# Substitutions in a minibinder against a DUF3224 protein

Target, a DUF3224 domain-containing protein from Alteromonadales: MTATGTFEVDLSPQKDEAAPVGRMLIDKTYQGDLVGKGIGQMISKRTDNGVAVYFAIEEFEGTLQGKSGTFTLLHNGKMSAEVQSLDITILEGSASGELTGLTGAMRIIQQDGKHSYELDFEL

Starting minibinder, 65 residues: SLSPKQKELLAQAKKDFDEEYGRVDALAKEAAKYGGKLARRLQIQNQFIEIFYKQRVHDIETAPQ

Predicted structure:
Amino acid sequence: MTATGTFEVDLSPQKDEAAPVGRMLIDKTYQGDLVGKGIGQMISKRTDNGVAVYFAIEEFEGTLQGKSGTFTLLHNGKMSAEVQSLDITILEGSASGELTGLTGAMRIIQQDGKHSYELDFEL
Amino acid sequence: SLSPKQKELLAQAKKDFDEEYGRVDALAKEAAKYGGKLARRLQIQNQFIEIFYKQRVHDIETAPQ
């Protein structure tokens, strides 16, 4: 099954003198087949020669095609001269409410400053 | 409030971002005509460009004076 829509996102960098990596709060508002909020934490690192990674844990709360619940998204992004990948998956066992047992993976599409998603899922 | 130096650095960061993001976005749109793999990679590249632009803005705004 595929859910589609858009989201607005705010990334809020955090100051942390002890941390050797970048930290940001994620605040998303989902529209379309997902309706609700995504709140998360991101860590990131970039090297001087253009290699970069980010990892995030995002908690969704809202509805998926009218079914209410929560679930966790795991982000794993990598970039170098040879690799550009982003895997976003539902943490198995994280879903609650009417979404209990939800599994899947998300793709994010950015074009013209707009953020869209495609969630491939099983419920 | 922001200092004149901070305003200058922010303007340069914005210019650098608009040029890089715009160039990669145009390449991604063109690549999409020929299949999805290259377009997807370029979209991911732009996601990183945006992330690190926001970090650069934050660093300029919070730098010790």

The site lies mostly on the target's β-strands. Binder helix 2 rests across a largely nonpolar surface that includes target Met42, Ala52, Tyr54, Met79 and Leu86, and extends to target Pro13. Binder helix 1 meets a polar strand end and loop at target Gln110, Gln111 and Asp112.

All structures and outcomes here are computed predictions of the interface, not measurements. Each trial makes substitutions in the parent sequence, meaning the best binder so far, and is judged against it.

## Trial 1: Asp25Arg and Lys29Arg

What do two arginines in helix 1 do beside target Asp112?

Prediction: The pair is neutral in the calculation, and the parent sequence stays. Arg25 touches Asp112 without the aspartate's like charge, while Arg29 keeps the lysine's salt bridge to Asp112 but loses its contact with target Gln111. A gain and a loss may cancel.

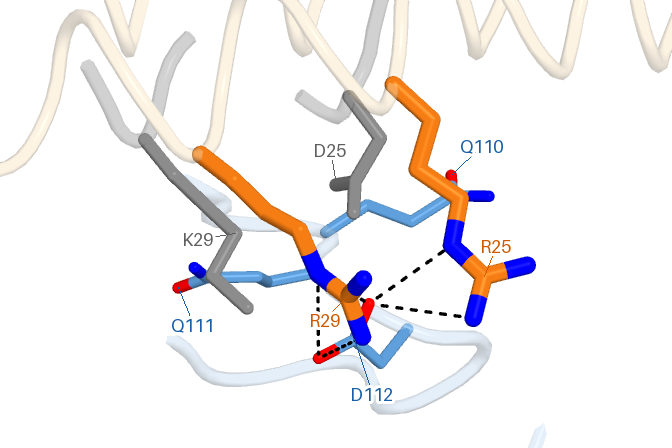
Asp25Arg and Lys29Arg near target Gln110, Gln111 and Asp112, with old side chains gray, new ones orange and target residues blue. Each close-up shows one of several predicted models, with close polar atoms joined by dashes; a bond that most other predictions lack is treated as absent in the text.

## Trial 2: Phe52Tyr

How does adding a hydroxyl to this helix 2 ring affect the design?

Prediction: Phe52Tyr gives a poorer predicted binder. Phenylalanine lies against target Ser44, Lys45, Arg46 and Ala52, whereas tyrosine retains only Arg46. The hydroxyl may keep the ring from settling against the strands.

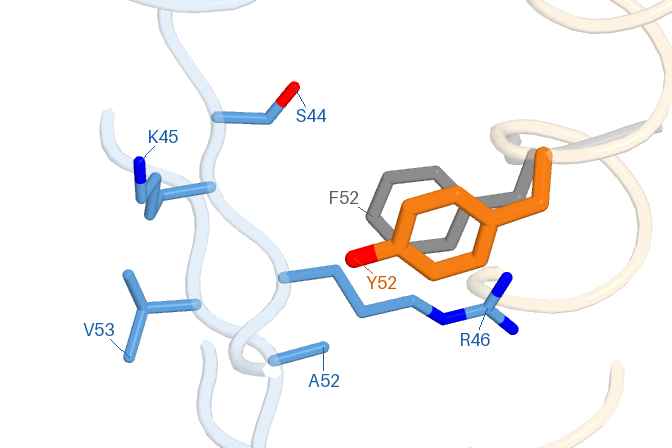
Phe52Tyr with target Ser44, Lys45, Arg46 and Ala52.

## Trial 3: Arg40Ile and Phe48Trp

What happens when helix 2 loses a charge and gains a larger ring?

Prediction: The calculation strongly disfavors the pair. In the parent sequence, Arg40 hydrogen-bonds to the backbone of target Leu86, near the like charge of target Arg107, and Phe48 nestles among target residues 52–54 and 77–79. The variant cannot be placed reliably, so its contacts are unknown. Tryptophan may be too bulky, but either substitution could be responsible.

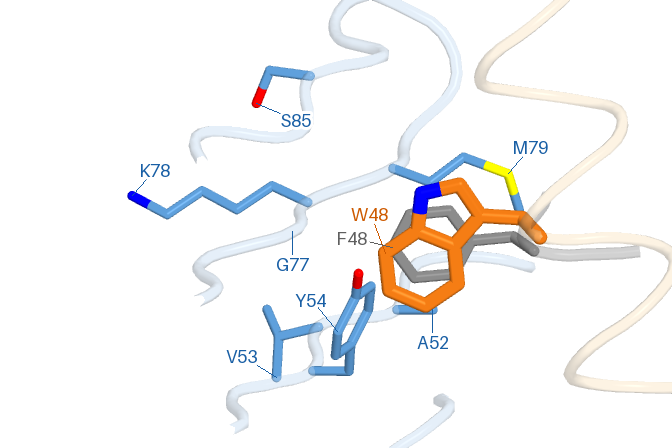
Phe48Trp with target Ala52, Tyr54, Gly77 and Met79.

## Trial 4: Arg41Gln

Does the charge at position 41 of helix 2 matter?

Prediction: Arg41Gln is predicted to be neutral and is not kept. Glutamine still touches target Gln84 but lacks the arginine's hydrogen bond to it, suggesting that neither the bond nor the charge contributes much.

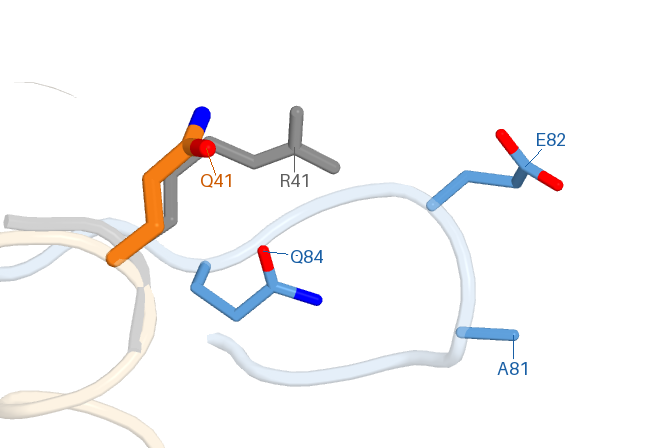
Arg41Gln with target Ala81, Glu82 and Gln84.

## Trial 5: Phe48Tyr and Lys54Met

How does helix 2 fare with a more polar ring and methionine in place of a lysine?

Prediction: By the model, this variant is far less likely to bind. Phe48 sits snugly between target strands in the parent sequence, while Lys54 only grazes target Leu11 and Pro13. That makes position 48 the likelier cause, but the substitutions come together and the new complex is too uncertain to interpret.

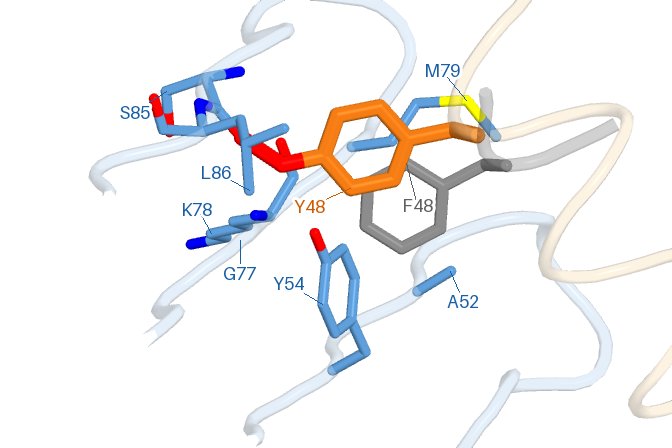
Phe48Tyr with target Tyr54, Gly77, Met79 and Leu86.

## Trial 6: Phe48Leu

What is the effect of a smaller, aliphatic side chain at binder position 48?

Prediction: Phe48Leu is predicted to be deleterious. No dependable binding geometry emerges, so any explanation is tentative. Leucine is hydrophobic too, but probably cannot cover the surface from target Ala52 and Tyr54 to Gly77 and Met79 as the flat ring does.

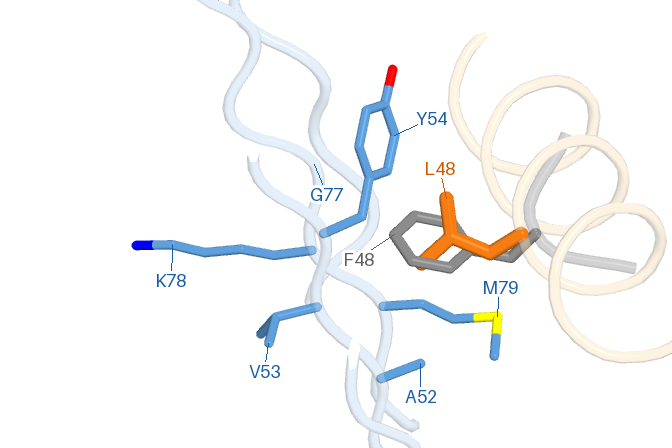
Phe48Leu with target Ala52, Tyr54, Gly77 and Met79.

## Trial 7: Asp25Gly and Ile44Val

What follows from trimming a side chain on each helix?

Prediction: The calculation finds little difference, and the parent sequence is unchanged. Gly25 removes the like charge near target Asp112 but makes no lasting contact of its own. Val44 touches target Gln84, Ser85 and Leu86 just as isoleucine does, so the extra carbon appears dispensable.

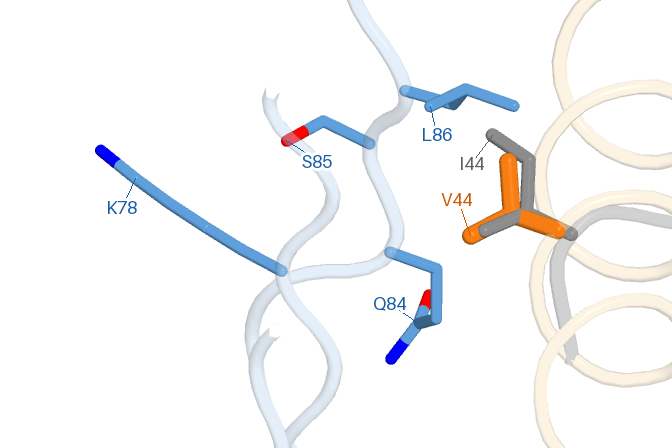
Ile44Val with target Gln84, Ser85 and Leu86.

## Trial 8: Asp25Asn

How does an amide compare with an acid at position 25 of helix 1?

Prediction: Asp25Asn is favored by the calculation and enters the parent sequence. Where aspartate faces a like charge, asparagine hydrogen-bonds to the side chain and backbone of target Asp112. Binder Tyr21 also gains hydrogen bonds to the backbone of target Asp112 and Gly113. Arginine and glycine remove the same charge without net benefit in their paired trials, so the new bonds probably make the difference.

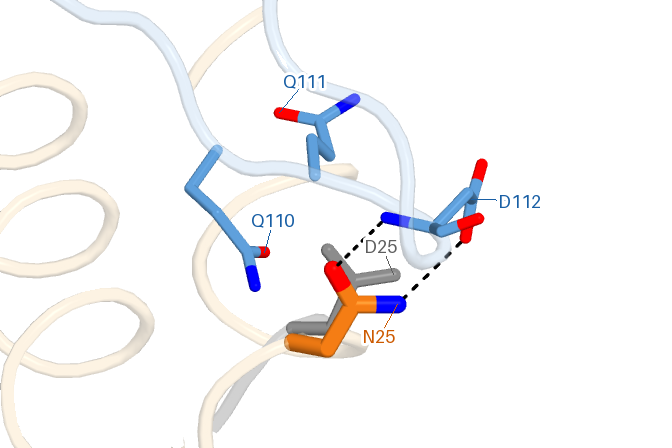
Asp25Asn with target Gln110, Gln111 and Asp112.

## Trial 9: Gln43Lys

What does a positive charge on helix 2 do next to target Ile109?

Prediction: Gln43Lys yields a much poorer predicted binder. Glutamine rests against Ile109, while lysine instead hydrogen-bonds to target Gln111. Binder Tyr21 also loses its packing against target Gln110 and its bonds to the loop backbone. The new hydrogen bond seems to cost more nearby than it supplies.

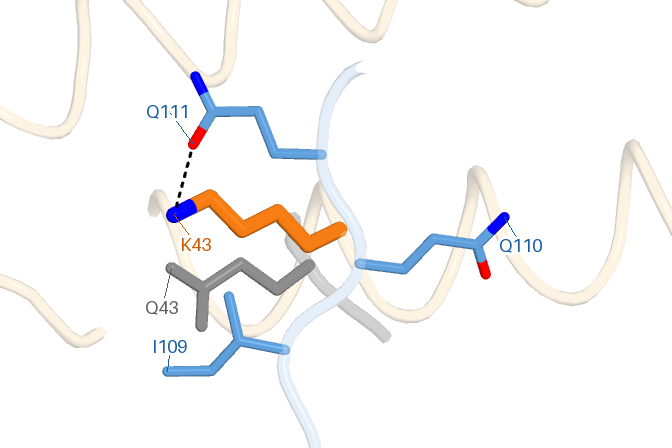
Gln43Lys with target Ile109, Gln110 and Gln111.

## Trial 10: Tyr21Asn and Asn46Tyr

What if a tyrosine on helix 1 and an asparagine on helix 2 trade places?

Prediction: The exchange is predicted to be strongly deleterious. Tyr21 hydrogen-bonds to target Gln110 and the backbone of target Asp112 and Gly113, but the shorter Asn21 has no persistent contact. Tyr46 still touches Gln110, without Asn46's hydrogen bond to its backbone. Both losses plausibly loosen the hold on this edge of the site.

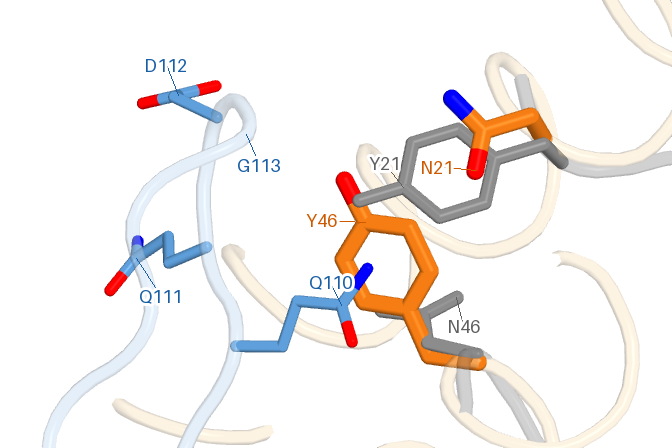
Tyr21Asn and Asn46Tyr with target Gln110, Asp112 and Gly113.

## Trial 11: Gln45Leu

How does a branched hydrophobic residue on helix 2 fare beside target Met79?

Prediction: The calculation disfavors Gln45Leu. Glutamine spans target Met79 and Gln84, whereas leucine meets only Met79. Binder Asn46 also loses its hold on target Gln110, and binder Tyr21 its bond to target Asp112. Leucine's shape may shift how the binder sits.

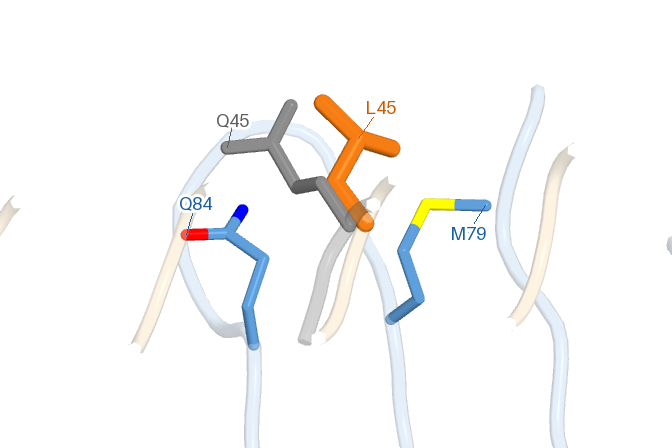
Gln45Leu with target Met79 and Gln84.

## Trial 12: His58Phe

What comes of a nonpolar ring near the end of helix 2?

Prediction: His58Phe makes a better predicted binder and is carried forward. Both rings lie against target Pro13, Gln14 and Lys15, so the contacts alone do not explain the gain. Phenylalanine may better suit the proline ring and the aliphatic parts of its neighbors, and it sheds water more readily than histidine.

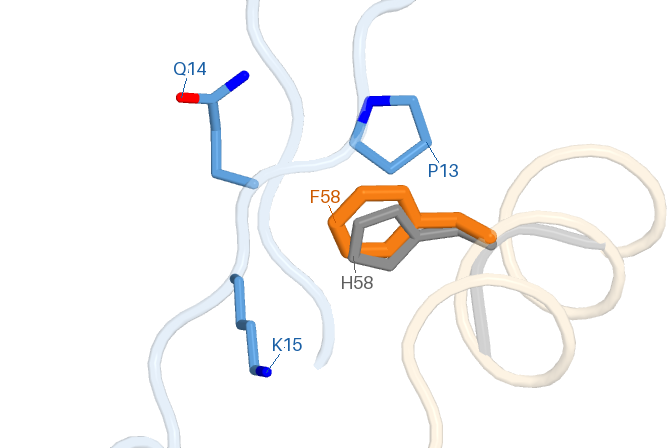
His58Phe with target Pro13, Gln14 and Lys15.

## Trial 13: Gln45Met and Gln47Val

What happens when two glutamines in the middle of helix 2 become nonpolar?

Prediction: The variant is more likely to bind, by the model, and becomes the parent sequence. Met45, flexible like glutamine, keeps contact with both target Met79 and Gln84, which leucine does not. Binder position 47 moves its contact from target Tyr54 to Leu86. Added hydrophobic burial is a reasonable explanation, though neither substitution can be credited alone.

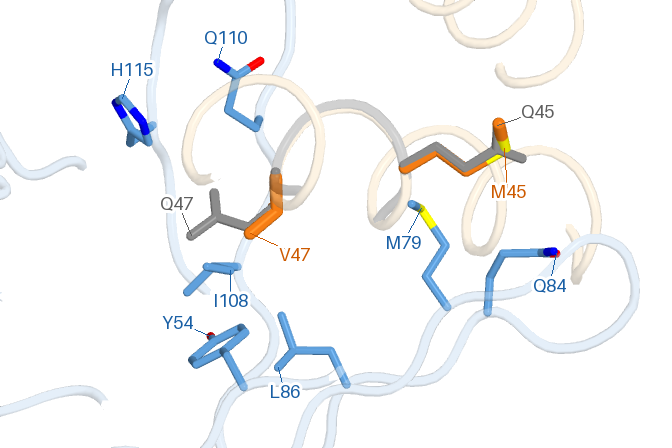
Gln45Met and Gln47Val with target Tyr54, Met79, Gln84 and Leu86.

## Trial 14: Ile44Thr

How does a small polar residue compare with isoleucine at binder position 44?

Prediction: Ile44Thr is predicted to be about neutral and is not adopted. Isoleucine lies along target Gln84, Ser85 and Leu86, while threonine only brushes target Leu86 and Ile108. Elsewhere, binder Arg40 trades a hydrogen bond to Ile108 for a salt bridge with target Glu118, and binder Gln43 forms a backbone hydrogen bond with target Gln110. These adjustments may offset the lost packing.

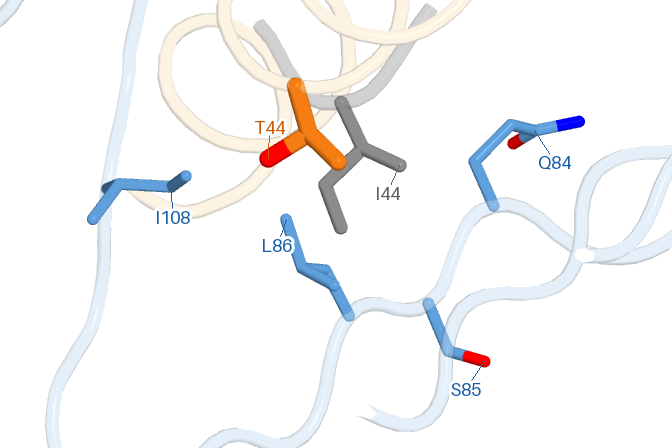
Ile44Thr with target Gln84, Ser85, Leu86 and Ile108.

## Trial 15: Met45Val and Phe58Lys

What results from shortening one helix 2 side chain and making another charged?

Prediction: The pair is heavily disfavored by the calculation. Val45 keeps target Met79 but loses Gln84, and Lys58 keeps target Pro13 but loses Gln14 and Lys15. Binder Tyr21 and Gln43 also give up contacts. Thinner packing across the site is the likely cause, with each substitution's share unresolved.

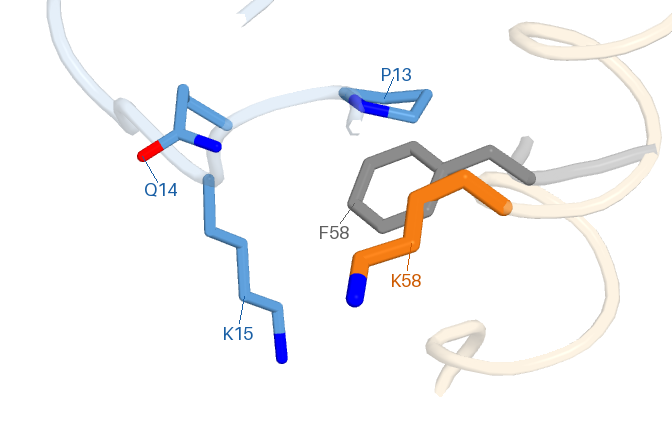
Phe58Lys with target Pro13, Gln14 and Lys15.

## Trial 16: Phe58Tyr and Thr62Lys

How do a tyrosine and a lysine fare at the end of helix 2?

Prediction: Together they give a poorer predicted binder. Tyr58 preserves the ring's contacts with target Pro13, Gln14 and Lys15 and adds a hydrogen bond to the Lys15 backbone. Lys62 loses threonine's faint contact with that residue. The contacts offer no clear cause, although desolvating the hydroxyl or placing a positive charge near target Lys15 could carry a cost.

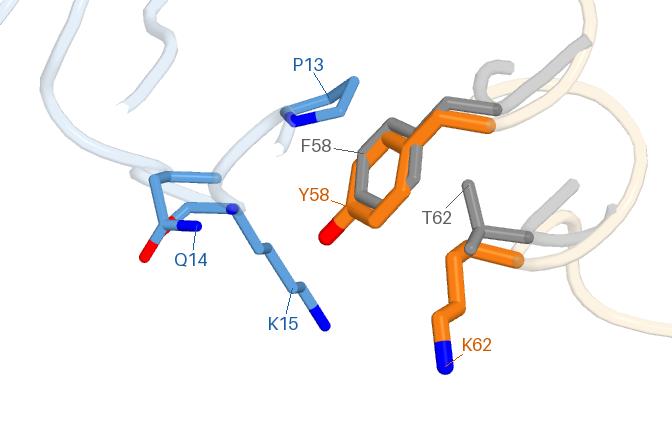
Phe58Tyr and Thr62Lys with target Pro13, Gln14 and Lys15.

## Trial 17: Phe48Tyr

What does tyrosine at binder position 48 do on its own?

Prediction: Phe48Tyr leaves the design less likely to bind, by the model. The ring keeps most of its neighbors and hydrogen-bonds to the backbone of target Gly77, Lys78 and Ser85. However, it loses target Val53, and binder Val47 loses target Leu86. The new bonds apparently do not repay burying a hydroxyl and disturbing the fit.

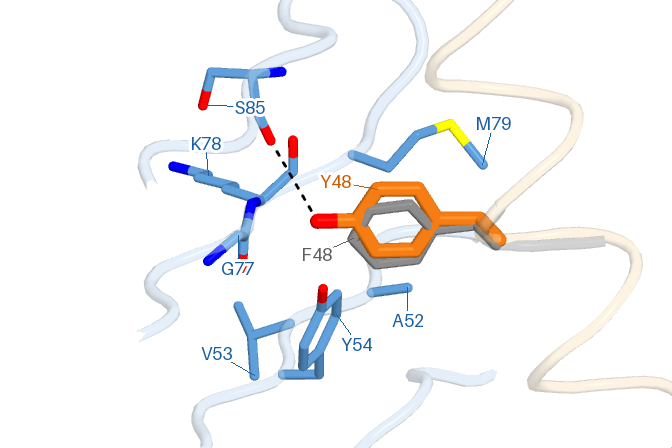
Phe48Tyr with target Val53, Gly77, Lys78 and Ser85.

## Trial 18: Gln43Ser

What is the effect of a shorter polar side chain at binder position 43?

Prediction: Gln43Ser is predicted to be deleterious. Serine hydrogen-bonds to the backbone of target Gln110 but gives up glutamine's contact with target Ile109. Binder Tyr21 loses its bond to target Asp112, and binder Val47 its contact with target Leu86. As with lysine, a new hydrogen bond seems a poor trade for the existing arrangement.

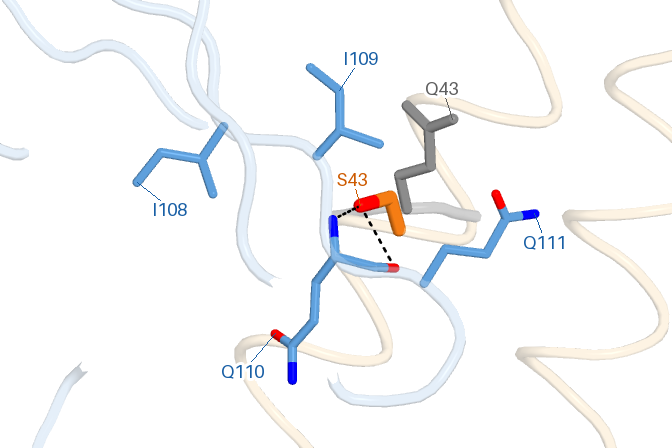
Gln43Ser with target Ile108, Ile109, Gln110 and Gln111.

## Trial 19: Tyr21Lys

How does lysine compare with tyrosine on helix 1, near the acidic target Asp112?

Prediction: The calculation disfavors Tyr21Lys. Tyrosine lies against target Gln110 and hydrogen-bonds to it and to the loop backbone, while lysine finds no stable partner. Binder Lys29 also loses packing against Asp112. With asparagine likewise out of contact here, the ring's reach and rigidity probably matter more than complementary charge.

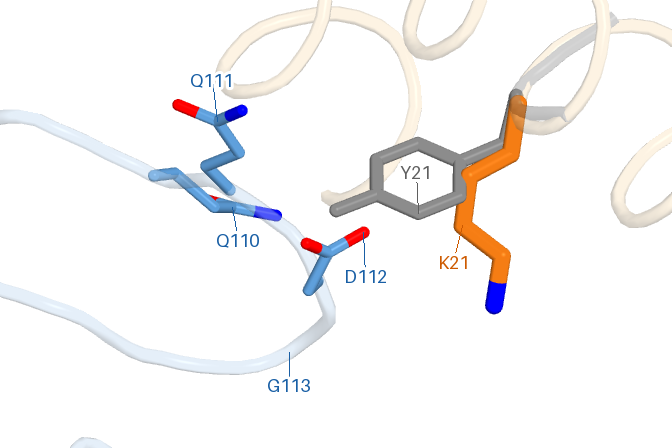
Tyr21Lys with target Gln110, Asp112 and Gly113.

## The resulting design

The best design combines Asp25Asn, Gln45Met, Gln47Val and His58Phe, and is a far better predicted binder than the starting sequence.

Final sequence: SLSPKQKELLAQAKKDFDEEYGRVNALAKEAAKYGGKLARRLQIMNVFIEIFYKQRVFDIETAPQ

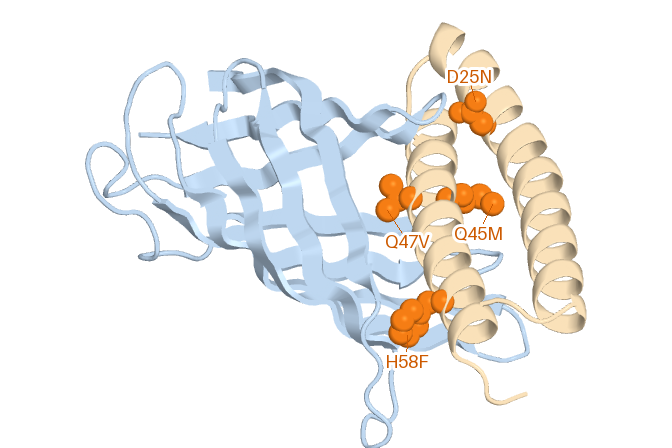
The whole final complex, with the target pale blue, the binder pale orange and the side chains that differ from the start as orange spheres.

## What this target wants from a binder

The predictions favor a nonpolar face on helix 2, built around phenylalanines. Binder Phe48 fits among target residues 52–54 and 77–79, Phe52 covers target residues 44–46 and Ala52, and Phe58 lies along target residues 13–15. Tyrosine is disfavored at 48 and 52, and at 58 when paired with Thr62Lys. Leucine does not replace the ring at 48. Binder Met45 and Val47 are favored together, with position 45 apparently needing a flexible side chain that reaches both target Met79 and Gln84.

At the polar edge, target residues 109–113, the predictions favor uncharged partners. Binder Tyr21, Asn25 and Asn46 supply hydrogen bonds, while binder Gln43 rests against target Ile109. Binder positions 41 and 44, near target Gln84, appear more tolerant of change.

The calculations argue against an acid at binder position 25, lysine at 21 or 43, serine at 43, and branched aliphatic residues at 45. They also caution against judging a substitution by an added hydrogen bond, since several variants gain one and are still poorer predicted binders.